# Nanobody design against a cyanovirin-N domain-containing protein from Trichoderma

Target sequence: MKFSTTQLLATLGFASYVAADFHVLTGPCSIAPGWGGSLEDYAVACPSNYYNCNCMLNGDRAGHVISGQTPRYGIHNTGSNYFELSGMCGVGNMNFYLQGDGTWLFYIAGGDGTVQGQCWPGDNSIKDCNAFSAACSLSNILVCYSYICEP

Starting nanobody, numbered sequentially along the chain: QVQLQESGGGLVQAGGSLRLSCTTSGLPPYIRVLSWFRQAPGEEREFVGAIRRRGDGTDYADSVKGRFTISRDNAKNTFYLQMNSLKTEDTAVYYCAAATFLLELRESDFRYWGQGTQVTVSS

Modelled complex:
Amino acid sequence: MKFSTTQLLATLGFASYVAADFHVLTGPCSIAPGWGGSLEDYAVACPSNYYNCNCMLNGDRAGHVISGQTPRYGIHNTGSNYFELSGMCGVGNMNFYLQGDGTWLFYIAGGDGTVQGQCWPGDNSIKDCNAFSAACSLSNILVCYSYICEP
Amino acid sequence: QVQLQESGGGLVQAGGSLRLSCTTSGLPPYIRVLSWFRQAPGEEREFVGAIRRRGDGTDYADSVKGRFTISRDNAKNTFYLQMNSLKTEDTAVYYCAAATFLLELRESDFRYWGQGTQVTVSS
Repeated sequence: MKFSTTQLLATLGFASYVAADFHVLTGPCSIAPGWGGSLEDYAVACPSNYYNCNCMLNGDRAGHVISGQTPRYGIHNTGSNYFELSGMCGVGNMNFYLQGDGTWLFYIAGGDGTVQGQCWPGDNSIKDCNAFSAACSLSNILVCYSYICEP
Repeated sequence: QVQLQESGGGLVQAGGSLRLSCTTSGLPPYIRVLSWFRQAPGEEREFVGAIRRRGDGTDYADSVKGRFTISRDNAKNTFYLQMNSLKTEDTAVYYCAAATFLLELRESDFRYWGQGTQVTVSS
């Protein structure tokens, strides 16, 4: 059942009970000098079973922000309450909505309105990824629980 | 839906010139790199060159530096490969491709691909 996550999410205090399905990461990417030498904001979602720089920089199996804005660690006044990710893990695009408790609920865009899962603030651990044209320092800002990326 | 479409391939004599076009549609804003690859019969696809989608930045394989130039026309969602001083070893199917970042210049680093256009350089 890809779309029923409510019972699993009720066990929030016992993270070892239910493994996270995917993560959202954000951070700056320093573009190499030969490529213009700029500092750019970047956001990406990666499945927990493909949590590596190939997903994060290559785009393989990744979800990418296509509208709205994710939360950002360490940046005041982000103000974000909505974002949309490109499809990942064989599903369509997903819409994320901030809740009053600081979590995010998400839905398949154009779907039947069923809550697909829920995200909590991440641990803000940093993943450094380097490519020929850029170096990125990405913080784990959301930990998301659902069945959309399970094997 | 992301689409990349090559055009402009054909037959040309050695020493001649040819310009390929890649028209893009639906490229998401996180895509930052547009690239050309080529594949000769029986060979793996090889990197030819790349251009940053927005702003400055190009890179070329050593075998084509000084002879090939990549440019773009963002108003037409099109980027080009200008090929000068063509050699018979430039004969290949040429592909355009798109990626988030330029990683290690391998085929697997690019998420979106065109269908290819044949370039044949006769002696």

All structures and binding changes described here are a computational model's predictions, not experimental observations.

## CDR1 and position 100 of CDR3

The T100R mutant, in the nanobody's CDR3, ranks lower than the starting design. The model cannot place the nanobody reliably on the target with either the small threonine or the long, positively charged arginine, so there are no contacts to explain the difference. The starting design remains the template, the sequence on which the next substitution is made.

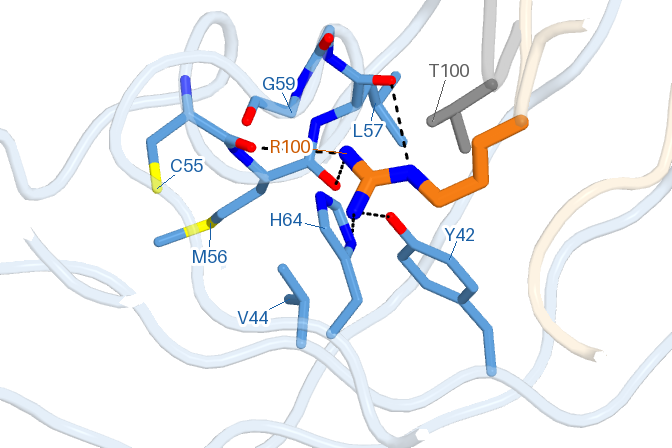
T100R near target Tyr42, Leu57, Asn58 and His64, with the old side chain in gray, the new one in orange and target residues in blue. Here and below, any dashes link polar atoms that lie close in one sampled model; some don't hold up in repeat predictions, and the text doesn't count them.

With R32M, in CDR1, predicted affinity falls. Methionine keeps much of arginine's length and flexibility but drops its charge. The binding mode stays uncertain, so the loss cannot be traced to a particular interaction, and Arg32 is kept.

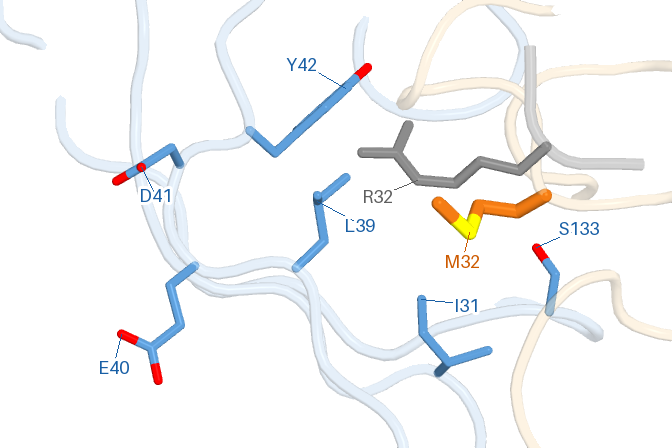
R32M with target Ile31, Glu40, Asp41 and Tyr42.

Y30K, also in CDR1, lowers computed binding. An aromatic ring gives way to a flexible, positively charged chain, but neither version docks convincingly enough to show why that matters. The template retains Tyr30.

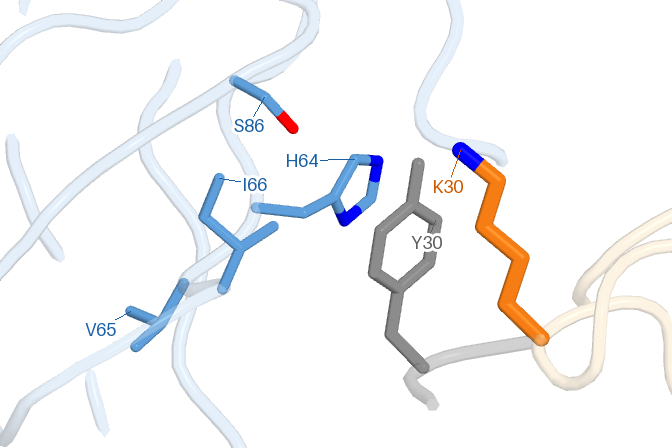
Y30K with target His64, Val65, Ile66 and Ser86.

The R32L mutant ranks lower than the template and is set aside. Again there is no dependable complex to inspect. Both leucine and methionine fare worse than arginine here, which suggests that the position benefits from charge or hydrogen bonding, though this is a weak inference without a settled structure.

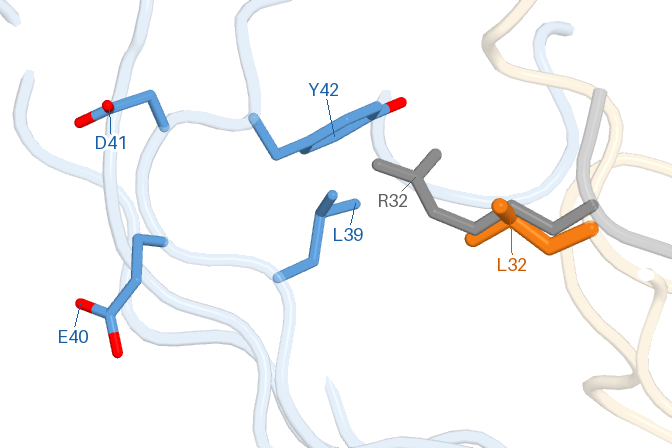
R32L with target Leu39, Glu40, Asp41 and Tyr42.

With T100V, predicted affinity rises. The model now settles on a binding mode, in which the nanobody's Val100 rests against Tyr42 on a strand of the target. Valine has nearly the shape of threonine, with a methyl group in place of the hydroxyl. A compact, nonpolar side chain plausibly suits the aromatic ring better than a polar or charged one, which would also account for the result with arginine. This mutant becomes the template.

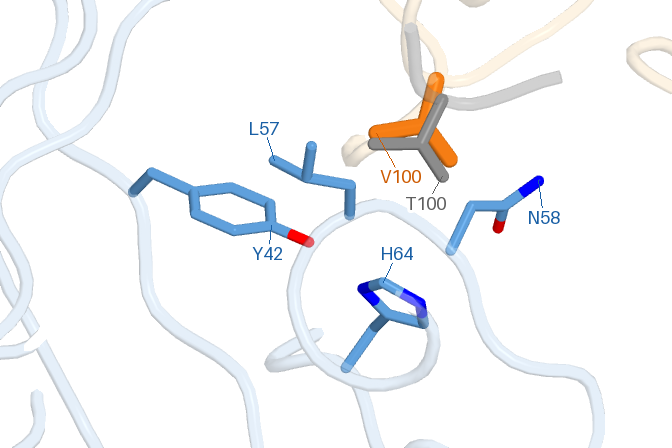
T100V with target Tyr42, Leu57, Asn58 and His64.

## CDR3 and the target's strands and helix

F101Y improves the modelled interface. The nanobody's Phe101 lies among target Ile31, Tyr42, Leu57 and Ala134, a largely hydrophobic patch where strands meet a helix. Tyr101 keeps the contacts with Tyr42, Leu57 and Ala134 and touches Cys29 in place of Ile31. It also forms a hydrogen bond to target Glu40 and a main-chain hydrogen bond with target Leu57.

The likely advantage is that tyrosine serves both characters of this site, with a ring for the nonpolar surface and a hydroxyl for the nearby carboxylate. Tyr101 joins Val100 in the template.

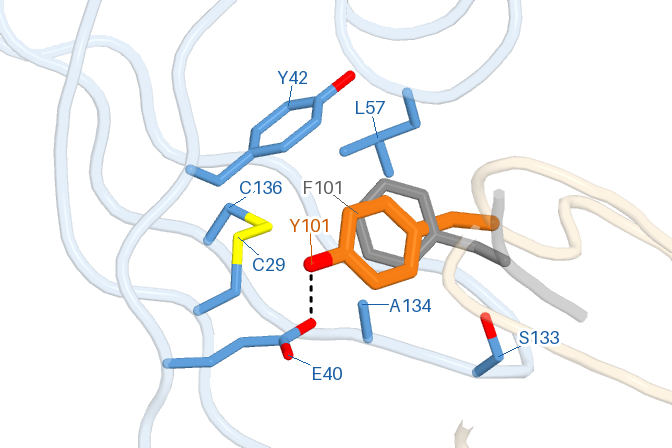
F101Y with target Cys29, Glu40, Tyr42, Leu57, Ala134 and Cys136.

With Y101L, computed binding goes down sharply. The model no longer finds a trustworthy placement for the nanobody, whereas Tyr101 holds a well-defined position between the target's strands and helix. Leucine is hydrophobic, but it is shorter, lacks a flat ring and cannot hydrogen-bond to target Glu40. Since phenylalanine supports a defined complex without a hydroxyl, the loss of the ring is probably a major part of the problem. Tyr101 stays.

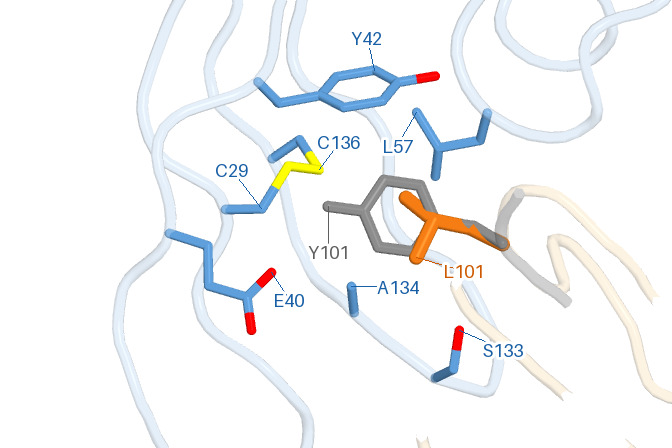
Y101L with target Cys29, Glu40, Tyr42, Leu57 and Ala134.

The L103H mutant ranks far lower than the template. The nanobody's Leu103 lies along the target's helix, against Asn54, Leu57 and Asn58, while its main chain hydrogen-bonds to that of target Phe132. Histidine preserves the main-chain bond, touches Cys53, Asn54 and Ala131, and even adds a hydrogen bond to Asn54. However, it loses Leu57 and Asn58, and in CDR1 the nanobody's Pro29 parts from target Ile66.

The new hydrogen bond appears to be poor compensation for a nonpolar side chain fitted against target Leu57. The template keeps Leu103.

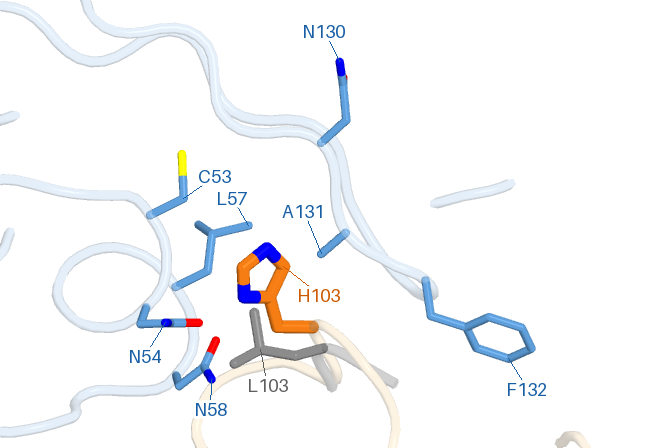
L103H with target Cys53, Asn54, Leu57, Asn58, Ala131 and Phe132.

For R111I, further along CDR3, predicted affinity falls. The nanobody's Arg111 donates a hydrogen bond to the backbone of target Gly59, in the loop just after the helix. Isoleucine has no side-chain donor and only grazes target Asn58. This polar stretch, which also includes Asp60, seems to call for arginine's reach and hydrogen bonding, and the substitution is not kept.

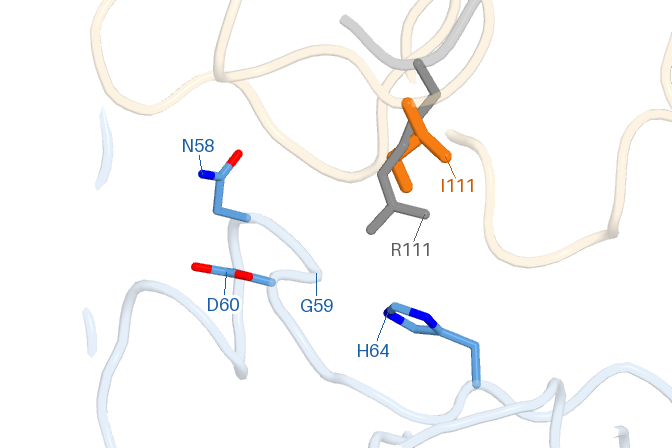
R111I with target Asn58, Gly59, Asp60 and His64.

With L102P, the modelled interface improves greatly. The nanobody's Leu102 touches target Trp35, Phe132 and Ser133, and its backbone hydrogen-bonds to the latter two. Proline retains only the main-chain bond with Phe132. The gains appear in its neighbours: Tyr101 reaches target Cys136, while Leu103 picks up target Cys53 and a hydrogen bond from its backbone to target Asn58. In CDR1, Pro29 loses target Ile66 and Arg32 loses target Tyr42.

Proline's ring restricts the backbone, so a reasonable reading is that it holds CDR3 in a shape that seats the side chains on either side more effectively. A residue can help through the loop geometry it imposes even while making fewer contacts itself. Pro102 is carried forward with Val100 and Tyr101.

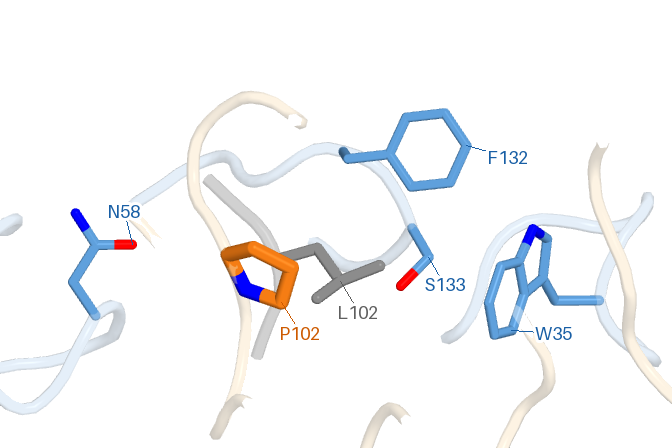
L102P with target Trp35, Asn58, Phe132 and Ser133.

## CDR2 and the target's Trp35 loop

R52A, in CDR2, raises computed binding. The nanobody's Arg52 looks well engaged: it lies against target Ile31 and Trp35, hydrogen-bonds to Ser38 and to the Trp35 backbone, and forms a salt bridge with Glu40. Alanine keeps only a contact with Trp35. Elsewhere, the nanobody's Ala50 and Asp59 lose touch with Trp35, and its Arg32 gives up a hydrogen bond to the backbone of target Asp41.

In exchange, the nanobody's Asp56 and Gly57 both form main-chain hydrogen bonds with target Gly34. Removing the bulky arginine probably lets the two loops meet backbone to backbone, an arrangement that seems to be worth more than the lost side-chain interactions. Ala52 enters the template.

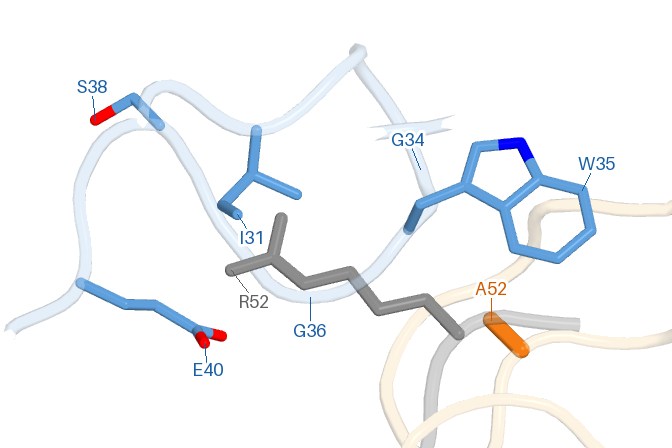
R52A with target Ile31, Gly34, Trp35, Gly36, Ser38 and Glu40.

With A52V, the modelled interface deteriorates. Valine still touches target Trp35, but the main-chain bonds from the nanobody's Asp56 and Gly57 to target Gly34 disappear. These bonds are absent with both arginine and valine at position 52, which supports the idea that a very small residue is needed for the loops to close up. Alanine is retained.

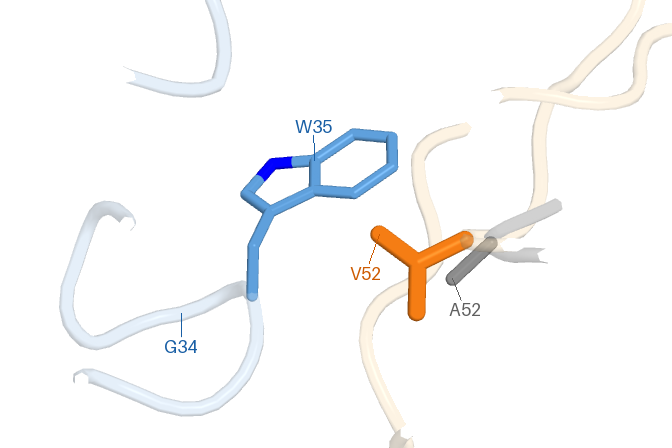
A52V with target Gly34 and Trp35.

The D59N mutant ranks about level with the template. The nanobody's Asp59 sits against target Phe132. Asparagine, similar in shape but uncharged, keeps that contact and adds target Trp35, while the nanobody's Leu103 is seen touching target Cys53. The extra contacts bring no clear predicted benefit, and the negative charge appears to matter little here. The template continues with Asp59.

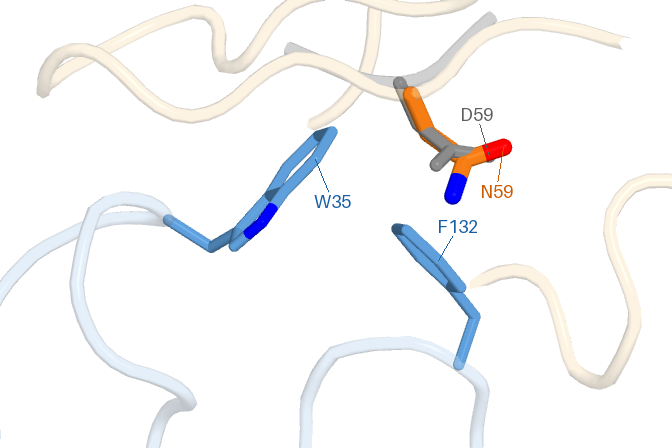
D59N with target Trp35 and Phe132.

G57M brings predicted affinity down. The nanobody's Gly57 pairs its main chain with target Gly34. Methionine reaches target Ile31 instead, and both that bond and the neighbouring one from Asp56 are lost. The nanobody's Val33 and Ala52 also come away from target Trp35, although its Leu103 gains contacts with target Cys53 and Asn54.

Glycine takes up little room and permits backbone angles that other residues resist, and either property could be what lets CDR2 fit so closely. As at position 52, added bulk goes with a loss of backbone pairing. Gly57 stays.

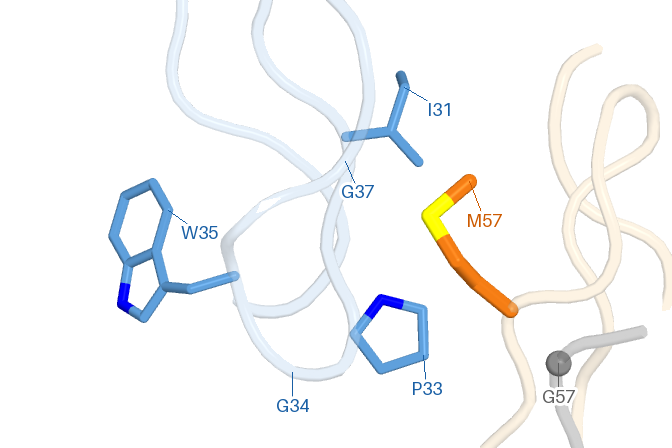
G57M with target Ile31, Pro33, Gly34 and Trp35.

With D56S, computed binding is essentially unchanged. Serine makes the same main-chain hydrogen bond with target Gly34 as the nanobody's Asp56. The interaction does not use the side chain, which probably explains why one small polar residue can stand in for another. With nothing gained, the template keeps Asp56.

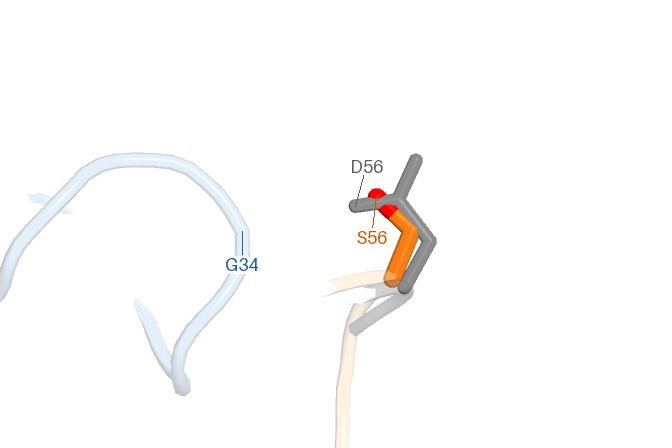
D56S with target Gly34.

## CDR3 at the target's helix

The L103E mutant ranks far lower and is not adopted. In the template, the nanobody's Leu103 nestles against target Leu57, Asn58 and Ala131. Glutamate preserves the hydrogen bonds from its backbone to Asn58 and Phe132 but loses all of that packing. Next door, the nanobody's Pro102 loses its main-chain bond with target Phe132.

A carboxylate is costly to strip of water, and here it finds no positive partner. Histidine and glutamate both give up the contact with target Leu57 and both fare much worse, which points to a need for a hydrophobic side chain at this position.

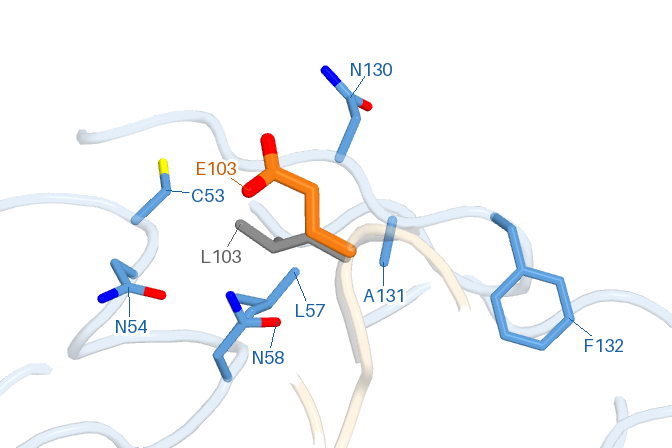
L103E with target Leu57, Asn58, Ala131 and Phe132.

## The resulting interface

The best design overall is R52A+T100V+F101Y+L102P. It ranks far higher than the starting nanobody, and its interface is predicted with confidence.

Final sequence: QVQLQESGGGLVQAGGSLRLSCTTSGLPPYIRVLSWFRQAPGEEREFVGAIARRGDGTDYADSVKGRFTISRDNAKNTFYLQMNSLKTEDTAVYYCAAAVYPLELRESDFRYWGQGTQVTVSS

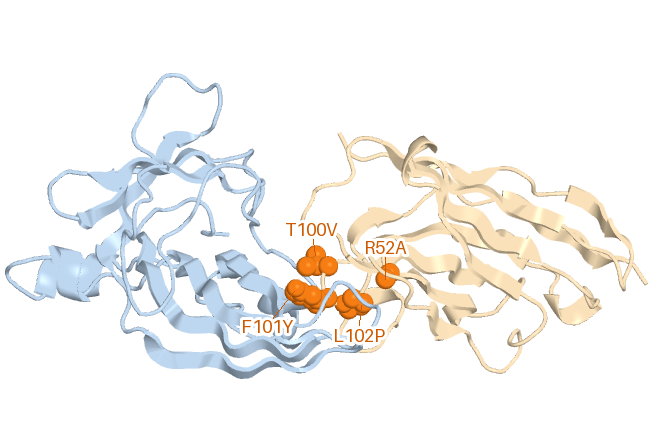
The whole final complex, with the target in pale blue, the nanobody in pale orange and the side chains that differ from the start as orange spheres.

The predictions favor an interface centred on CDR3 positions 100 to 103. Position 100 suits a compact nonpolar residue against target Tyr42. Position 101 needs an aromatic ring for the patch formed by target Cys29, Ile31, Tyr42, Leu57, Ala134 and Cys136, with tyrosine preferred, probably for its hydrogen bond to Glu40. Proline at 102 appears to shape the loop beside target Phe132, and leucine at 103 supplies the hydrophobic fit against target Leu57, Asn58 and Ala131.

Around this centre, the predictions favor keeping the nanobody's arginines at 32 and 111, which in the final model form salt bridges with target Glu40 and Asp60 respectively, and its Tyr30, which rests against target His64. In CDR2 they favor alanine at 52 and glycine at 57, leaving room for main-chain pairing with target Gly34 beside Trp35. Positions 56 and 59 tolerate the conservative polar substitutions tried.

The changes that the predictions argue against are polar or charged side chains at 100 and 103, loss of the ring at 30 or 101, hydrophobic replacements for Arg32 or Arg111, and extra bulk at 52 or 57, even when the larger residue offers new contacts of its own.